Side-chain substitutions in a nanobody modelled against a DUF2750 domain-containing protein

The target was a DUF2750 domain-containing protein from Pseudomonadota: MSDEELLEYFMYRIVEMDEVWGLKESRQWIMRVVDGHETLPVWPYRRYADEAAVGEWENMIGVAETLDFFMHQVLHKLSAQGVLVEIMPRKAAAGCLISPQRLFNFLEGMRDSRDFVLDD

The starting nanobody, numbered sequentially and not by an antibody scheme, was: EVQLVESGGGLVQPGRSLTLSCAASGFIGIFSPVGWYRQAPGKQRELVAAIAFDKTNYIDSVRGRFTISRDNAKNSIYLQMNSLRPEDTALYYCAREKVSLITPSEYMYWGQGTQVTVSS

Predicted complex (target, then binder):
Amino acid sequence: MSDEELLEYFMYRIVEMDEVWGLKESRQWIMRVVDGHETLPVWPYRRYADEAAVGEWENMIGVAETLDFFMHQVLHKLSAQGVLVEIMPRKAAAGCLISPQRLFNFLEGMRDSRDFVLDD
Amino acid sequence: EVQLVESGGGLVQPGRSLTLSCAASGFIGIFSPVGWYRQAPGKQRELVAAIAFDKTNYIDSVRGRFTISRDNAKNSIYLQMNSLRPEDTALYYCAREKVSLITPSEYMYWGQGTQVTVSS
Repeated sequence: MSDEELLEYFMYRIVEMDEVWGLKESRQWIMRVVDGHETLPVWPYRRYADEAAVGEWENMIGVAETLDFFMHQVLHKLSAQGVLVEIMPRKAAAGCLISPQRLFNFLEGMRDSRDFVLDD
Repeated sequence: EVQLVESGGGLVQPGRSLTLSCAASGFIGIFSPVGWYRQAPGKQRELVAAIAFDKTNYIDSVRGRFTISRDNAKNSIYLQMNSLRPEDTALYYCAREKVSLITPSEYMYWGQGTQVTVSS
């Protein structure tokens, strides 16, 4: 599954379910470094977050936010901190990396009647 | 490098129909804008139709006659051209925005074009 395919699957699922899952330790989102980027890992379902809670994340707790809170609070904060979103890391594979600004714009396009223009 | 290959052009009489196809060498996500452009001799290239998030956009001169569509399973974009007129004569290009997940990109990928000639 390519990065674009993984991203599209994630986006459809969180828009449909109105939930974005992450892992927390003591009320703090778990973050990590992937390819030199600080990242926030996210999942579309609790089960995927729970399955990822192994090794160093073994005692972390799955927590969901609504889609609106994720878009307007979490992504905004990540953008200000220079932190990327890591889409659906799995036990043996890193997730797809995307900037919070790009993810916000894609989610807006998927939810809303946002106009678009192809330019040269 | 993503490659786009257009096909389906030809010489047809006014009032007839053609279907243009654009095959991409890789996955085209729903969030990636794709469009058809055309360039008549001595004129500037103009957008004809575009699609993203299953939303379509057309210039006024083709609205109601042309239909853009996408088949994600085949990584293909189509332009159904009905009720063709001599002024539709042009080299037709498929174009898509380069997908950049971390930094914004305004770079476009273009095909080589397929000629449509509408003449008696």

Both the structures and the binding outcomes were computed, and neither was measured.

(1) If Ile51→Ala/Leu101→Thr was introduced, binding was predicted to be far poorer than for the starting design, the first incumbent. Binder Leu101, in CDR3, had rested against target Leu7 and Ile98 and shared a backbone hydrogen bond with target Ser99, whereas Ile51, in CDR2, only grazed target Phe116. The mutant could not be placed reliably. A small polar threonine plausibly suited that hydrophobic site badly, although either substitution could have been responsible.

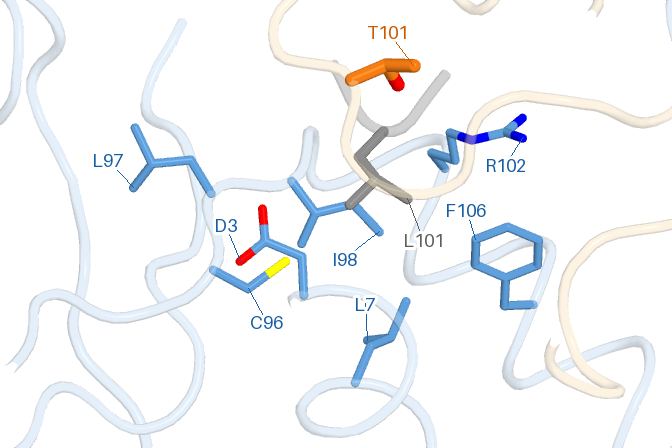
Leu101→Thr is shown with the old side chain in gray, the new one in orange and target residues, including Leu7 and Ile98, in blue. Here and below, any dashes link polar atoms that lie close in one sampled model; some don't hold up in repeat predictions, and the text doesn't count them.

(2) The predicted verdict on Leu101→Tyr was greatly worsened binding. No dependable complex emerged, and here the loss could be assigned to one position. The nonpolar surface of target Leu7 and Ile98 probably accommodated leucine more readily than a longer, rigid ring bearing a hydroxyl.

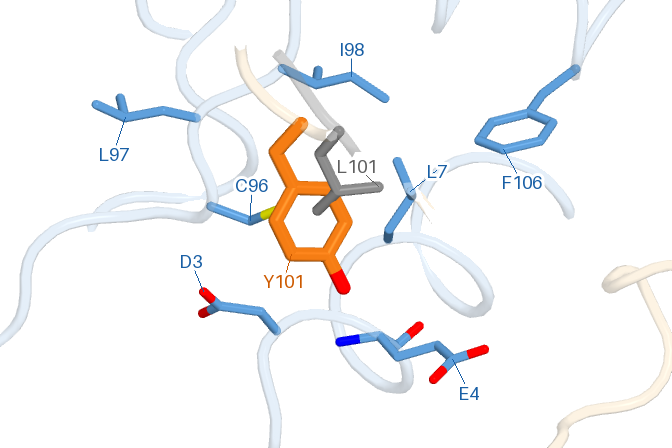
Leu101→Tyr is shown with target Leu7, Ile98 and Phe106.

(3) For Phe27→Tyr/Phe31→Tyr, both in CDR1, the computed call was no real difference, and the incumbent stayed. Binder Tyr31 kept the phenylalanine's contacts with target Glu4, Leu7, Glu8, Met11 and Phe106. Binder Tyr27 still touched target Glu5 but exchanged Glu4 for Glu8, to which it hydrogen-bonded. With the rings preserved, the added hydroxyls seemed to be tolerated.

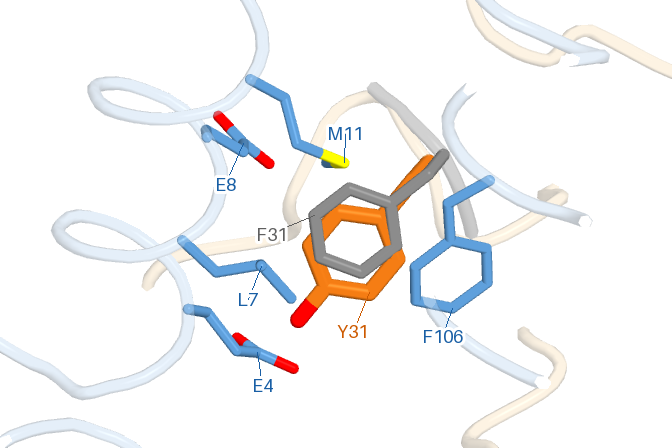
Phe31→Tyr is shown with target Leu7, Met11 and Phe106.

(4) With Phe31→Tyr/Leu101→Val in place, modelled binding was far weaker than for the incumbent, and the binder's position was uncertain. Since Tyr31 had been tolerated in mutant 3, suspicion fell on the valine, which may have been too short to reach target Leu7 and Ile98 as leucine had.

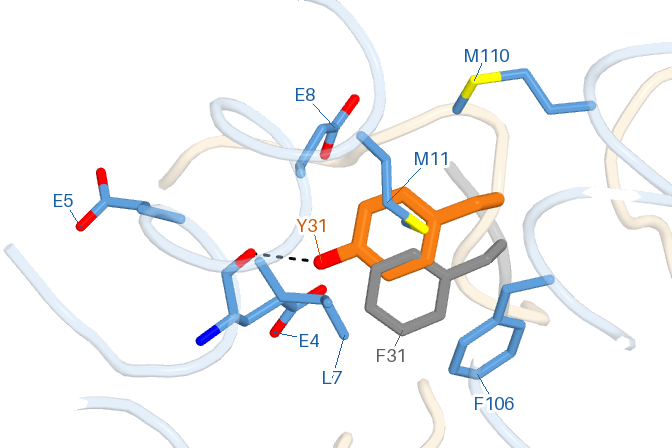
Phe31→Tyr is shown with target Glu4, Glu8 and Phe106.

(5) The overall prediction for Phe53→Thr/Ser100→Gly was much poorer binding. Binder Phe53, in CDR2, had covered Phe106, Gly109 and Met110 on a target helix, and the backbone of binder Ser100 had bonded to target Arg102. The mutant gave no trustworthy arrangement to inspect, but reduced hydrophobic cover and a more flexible CDR3 were both plausible costs.

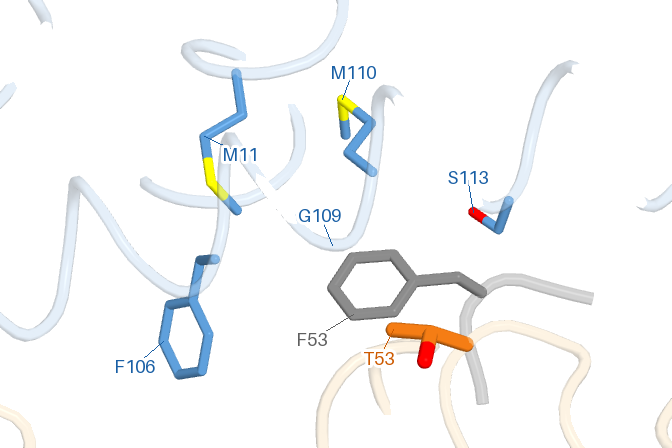
Phe53→Thr is shown with target Phe106, Gly109 and Met110.

(6) Val99→Pro/Ser100→Asp, compared with the incumbent, was predicted to enhance affinity, and both substitutions were carried forward. Proline only brushed target Glu4, where valine had packed, while aspartate kept the backbone bond to target Arg102. Elsewhere, the backbone of binder Gly29 bonded to target Glu4, and binder Leu101 reached target Phe106. Proline may have stiffened CDR3, and aspartate may have complemented the arginine's charge, but their effects were not separated.

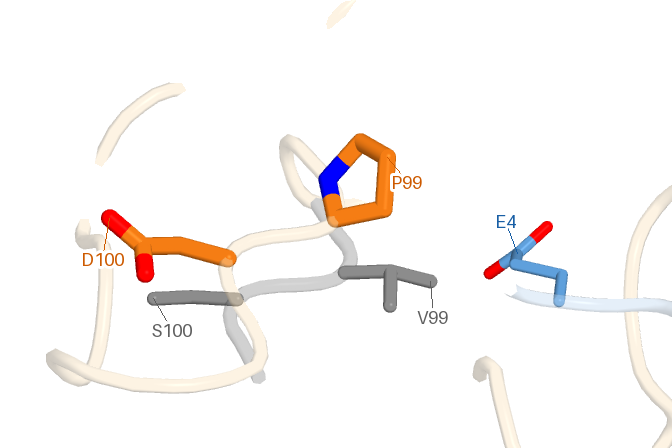
Val99→Pro/Ser100→Asp is shown with target Glu4.

(7) If Ile28→Tyr was made, binding was expected to be poorer. Neither side chain did more than skim target Glu4. CDR3 gained contacts with target Arg102 and Phe106, but binder Gly29 lost its bond to target Glu4, and binder Phe31 left target Glu8. The cost therefore seemed indirect, perhaps arising from a change in the shape of CDR1.

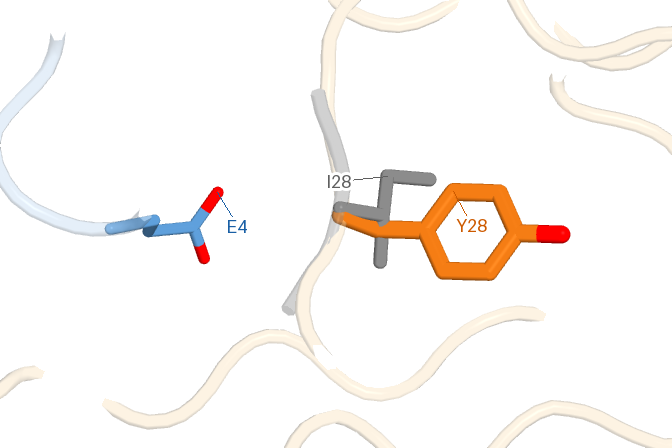
Ile28→Tyr is shown with target Glu4.

(8) The computed verdict on Phe31→Met/Pro33→Ile was improved binding, and this mutant became the incumbent. Methionine retained the ring's contacts with target Glu4, Leu7, Glu8 and Phe106, whereas isoleucine had no consistent partner where proline had touched target Leu118. New hydrogen bonds joined binder Ser32 to target Glu4 and binder Lys55 to the backbone of target Asp112, and binder Pro99 met target Arg102. Removing Pro33 may have let the binder's CDR1 settle more favorably.

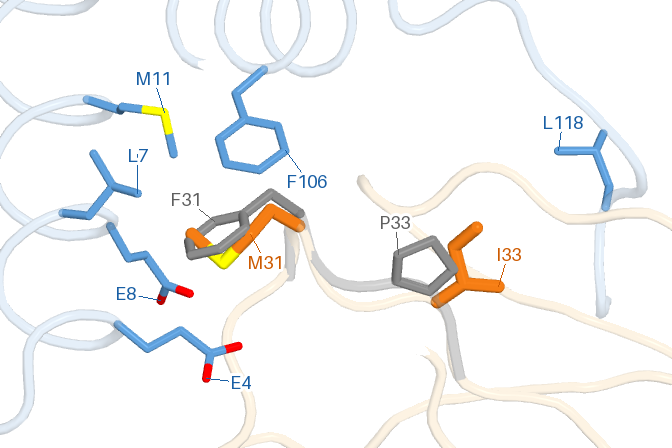
Phe31→Met/Pro33→Ile is shown with target Leu7, Phe106 and Leu118.

(9) For Ile30→Val/Phe53→Leu, the call was much worse predicted binding. Valine kept the backbone bond to target Glu8 but no longer reached target Met110. Leucine touched only target Gly109, giving up Phe106 and Met110, and binder Leu101 also lost target Phe106. Although both substitutions were chemically conservative, together they apparently left too little bulk to cover this helix.

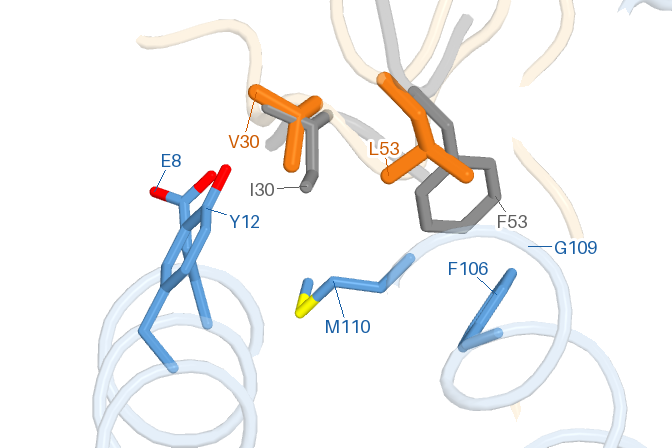
Ile30→Val/Phe53→Leu is shown with target Glu8, Phe106, Gly109 and Met110.

(10) With Gly29→Asn/Phe53→His in place, predicted binding was far weaker than for the incumbent, and no credible complex was obtained. Histidine was probably too polar to replace phenylalanine against target Phe106 and Met110. Asparagine might also have disturbed the backbone geometry that let binder Gly29 bond to target Glu4.

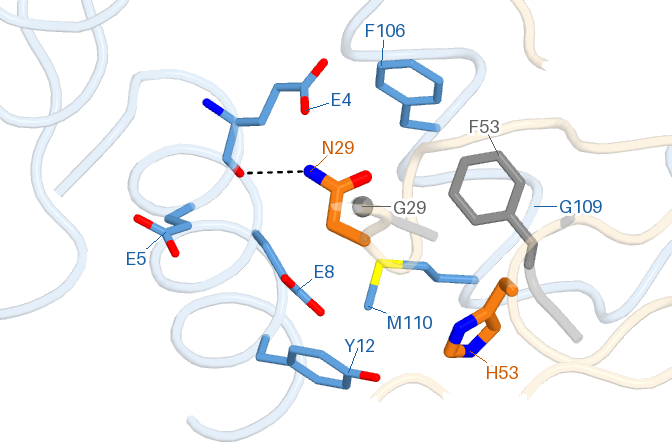
Gly29→Asn/Phe53→His is shown with target Glu4, Phe106 and Met110.

(11) The conclusion on Lys55→Pro/Pro104→Thr was much poorer modelled binding. Binder Lys55 had bonded to the backbone of target Asp112 and lain along Ser113 and Phe116, but proline, with no amino group to donate, made no lasting contact. The binder shifted, loosening CDR1 from target Glu8 and its own Phe53 from target Met110. A new backbone bond from binder Thr104 to target Arg102 evidently did not compensate.

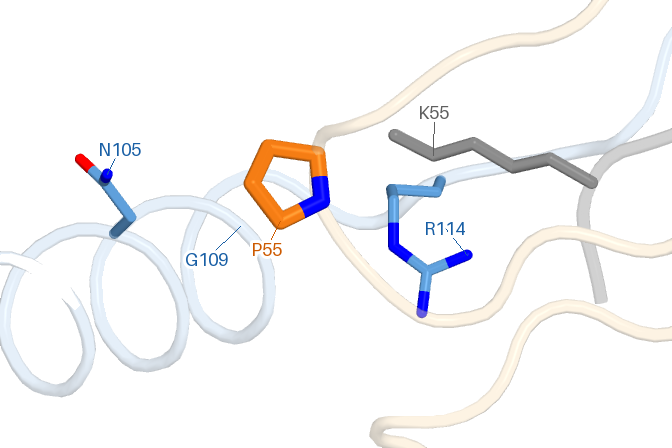
Lys55→Pro is shown with target Asn105, Gly109 and Arg114, the old binder superimposed on the new pose.

(12) Met31→Phe, compared with the incumbent, was predicted to enhance affinity and was retained. Both residues touched target Glu4, Leu7, Glu8 and Phe106, so the contacts did not explain the gain, though a rigid ring may have filled the space better. The new incumbent differed from mutant 6 only by Pro33→Ile, which pointed to that substitution as the useful part of mutant 8.

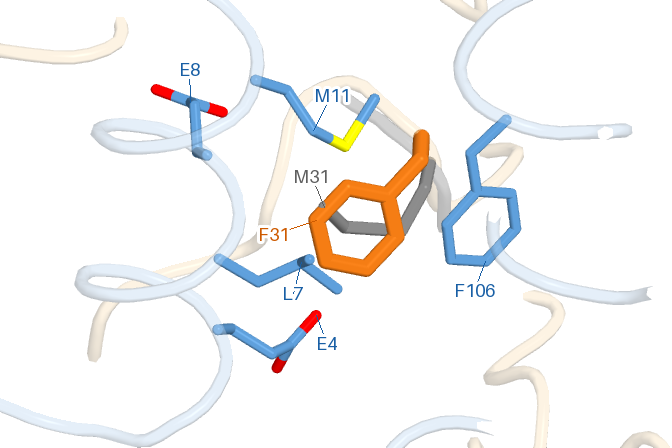
Met31→Phe is shown with target Glu4, Leu7, Glu8 and Phe106.

(13) If Pro99→Tyr was introduced, binding was expected to be poorer. Tyrosine lay against target Arg102 and Phe106 as proline had, but binder Ser32 lost its hydrogen bond to target Glu4, and binder Glu106 its salt bridge to target Arg102. Proline's value may thus have lain in shaping the loop.

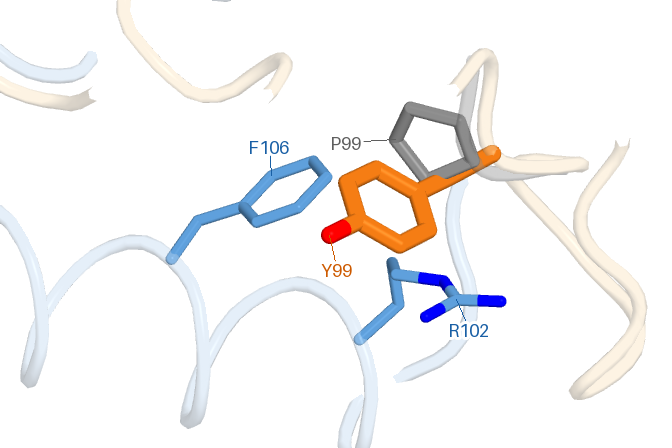
Pro99→Tyr is shown with target Arg102 and Phe106.

(14) The predicted verdict on Pro99→Ile/Thr103→Gly was worsened binding. Isoleucine preserved the packing against target Arg102 and Phe106, and glycine the backbone bond to Arg102, which binder Pro104 now also engaged. The bond from binder Ser32 to target Glu4 again disappeared. Either substitution could have made CDR3 more mobile and so costlier to order against the target.

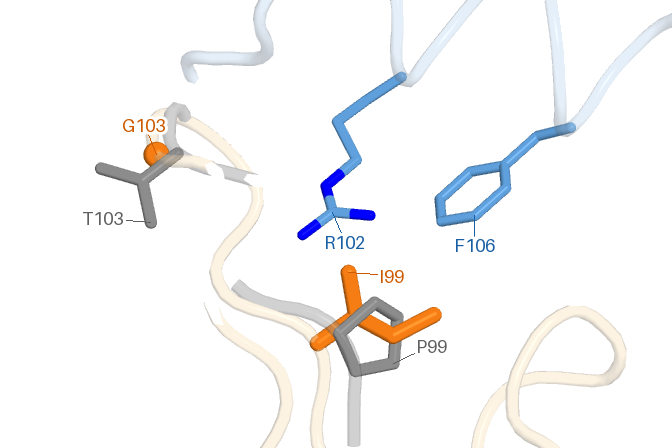
Pro99→Ile/Thr103→Gly is shown with target Arg102 and Phe106.

(15) For Phe31→Val/Ala52→Val, the computed call was worse binding. Binder Val31 kept only target Phe106, losing Glu4, Leu7 and Glu8, while binder Val52 met target Phe116 as alanine had. The likelier cause was that the short side chain at position 31 could not span both target helices.

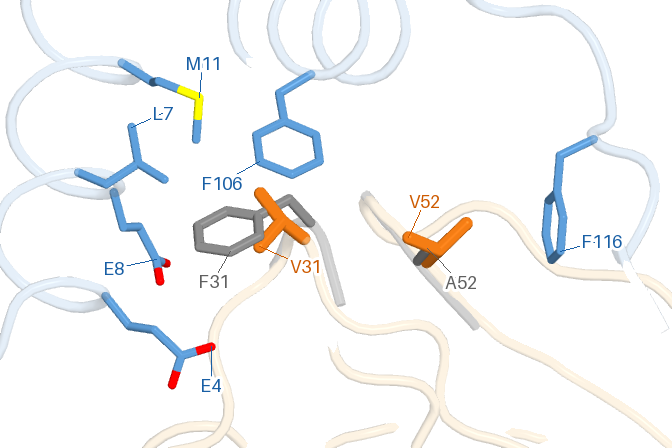
Phe31→Val/Ala52→Val is shown with target Leu7, Phe106 and Phe116.

(16) With Pro99→Tyr/Leu101→Trp in place, modelled binding was far weaker than for the incumbent. Tryptophan kept leucine's partners and added target Glu4, Cys96 and Arg102, but neighboring binder Ile102 lost target Leu97. Tyrosine retained proline's contacts and had cost less on its own in mutant 13, so the indole probably added a penalty by crowding the site.

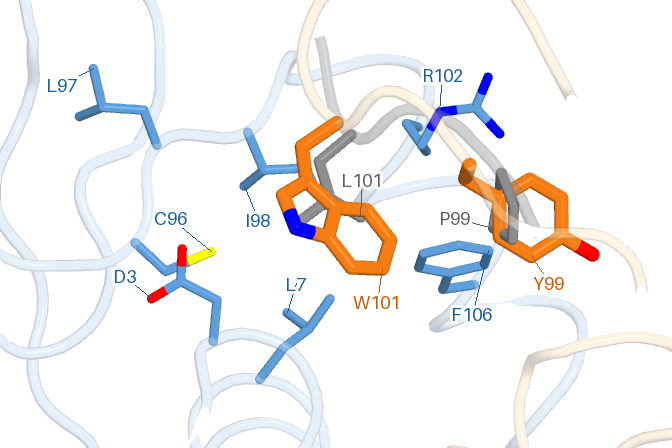
Pro99→Tyr/Leu101→Trp is shown with target Leu7, Cys96, Ile98 and Arg102.

(17) The overall prediction for Phe31→Pro/Ala52→Ser was much poorer binding. Proline lost target Leu7 and Glu8, and adjacent binder Ser32 released target Glu4, which formed a salt bridge with binder Lys98. Binder Ser52 still touched target Phe116. The lost ring, a constrained CDR1 backbone and a hydroxyl beside a nonpolar surface could each have contributed.

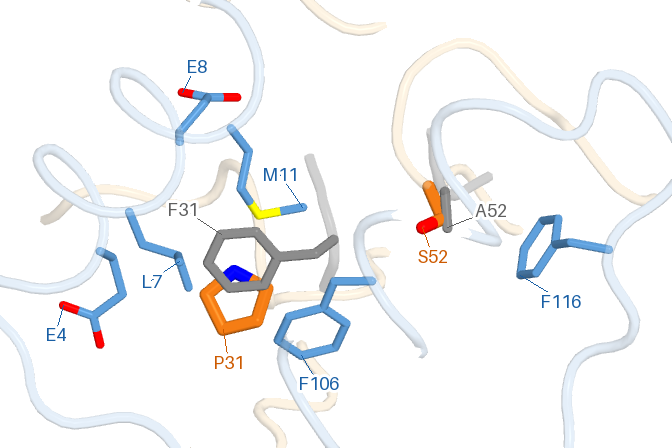
Phe31→Pro/Ala52→Ser is shown with target Glu4, Leu7, Phe106 and Phe116.

(18) Phe31→Tyr/Leu101→Lys, compared with the incumbent, was predicted to reduce affinity sharply. Tyrosine hydrogen-bonded to target Glu4 and kept most of the ring's packing. Lysine maintained the backbone bond to target Ser99 but lost Phe106, and binder Pro99 left target Arg102 and Phe106. Given mutant 3, the more probable fault was a charge placed among target Leu7, Cys96 and Ile98.

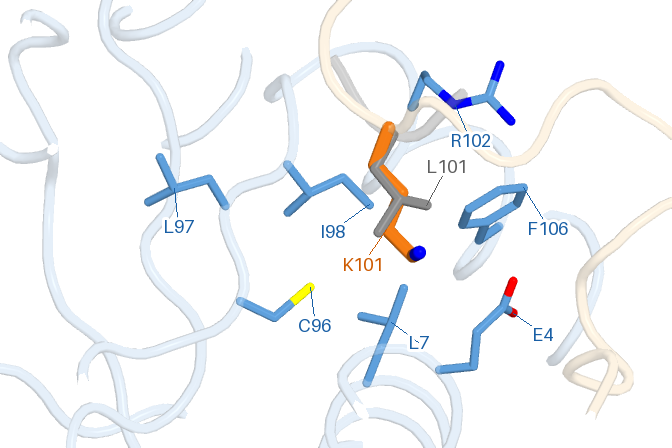
Leu101→Lys is shown with target Leu7, Cys96, Ile98 and Phe106.

(19) If Ile30→His/Ser32→His was made, binding was expected to be poorer. Binder His30 added a hydrogen bond to target Glu8 and touched Tyr12, while binder His32 bonded to target Glu4 as serine had. However, that glutamate's salt bridge passed from binder Arg96 to Lys98, and binder Leu101 lost target Phe106. These rearrangements may have outweighed the new contacts.

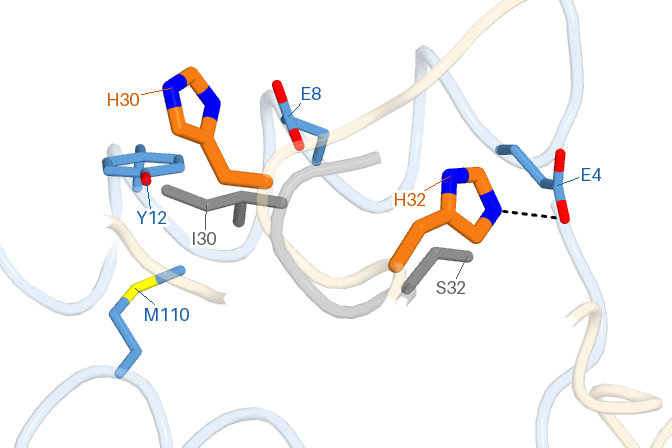
Ile30→His/Ser32→His is shown with target Glu4, Glu8 and Tyr12.

The best design overall was mutant 12, which carried Pro33→Ile/Val99→Pro/Ser100→Asp. Its interface was modelled with confidence, and it was predicted to bind far better than the starting design.

Its sequence was: EVQLVESGGGLVQPGRSLTLSCAASGFIGIFSIVGWYRQAPGKQRELVAAIAFDKTNYIDSVRGRFTISRDNAKNSIYLQMNSLRPEDTALYYCAREKPDLITPSEYMYWGQGTQVTVSS

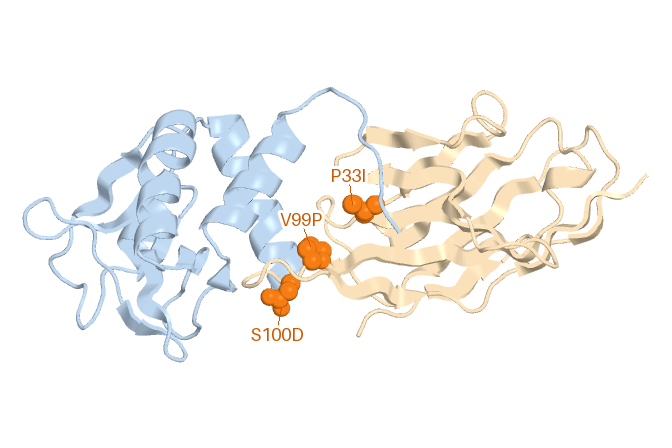
The final complex is shown with the target in pale blue, the binder in pale orange and side chains that differ from the start as orange spheres.

Taken together, the predictions favored closely fitted hydrophobic side chains around target Phe106. Binder position 101 was best served by leucine against target Leu7 and Ile98, and every mutant with a smaller, aromatic or charged residue there fared far worse. Position 31 favored a ring spanning both target helices, with phenylalanine preferred to methionine and tyrosine apparently tolerated. Position 53 appeared to need phenylalanine over target Phe106, Gly109 and Met110, although it was never varied alone.

Around this core, the models favored Pro99 with Asp100 in CDR3, a loop that held target Arg102 through its backbone and Glu106. They also favored binder Ile33, which lay against target Leu118 in the final complex, and retention of binder Lys55 along the target loop from Asp112 to Phe116. Binder Gly29, Ser32 and Arg96 supplied polar partners for target Glu4. The predictions argued against shrinking the aromatic anchors, replacing Pro99, placing tyrosine at binder position 28, or accepting extra contacts at the expense of this fit.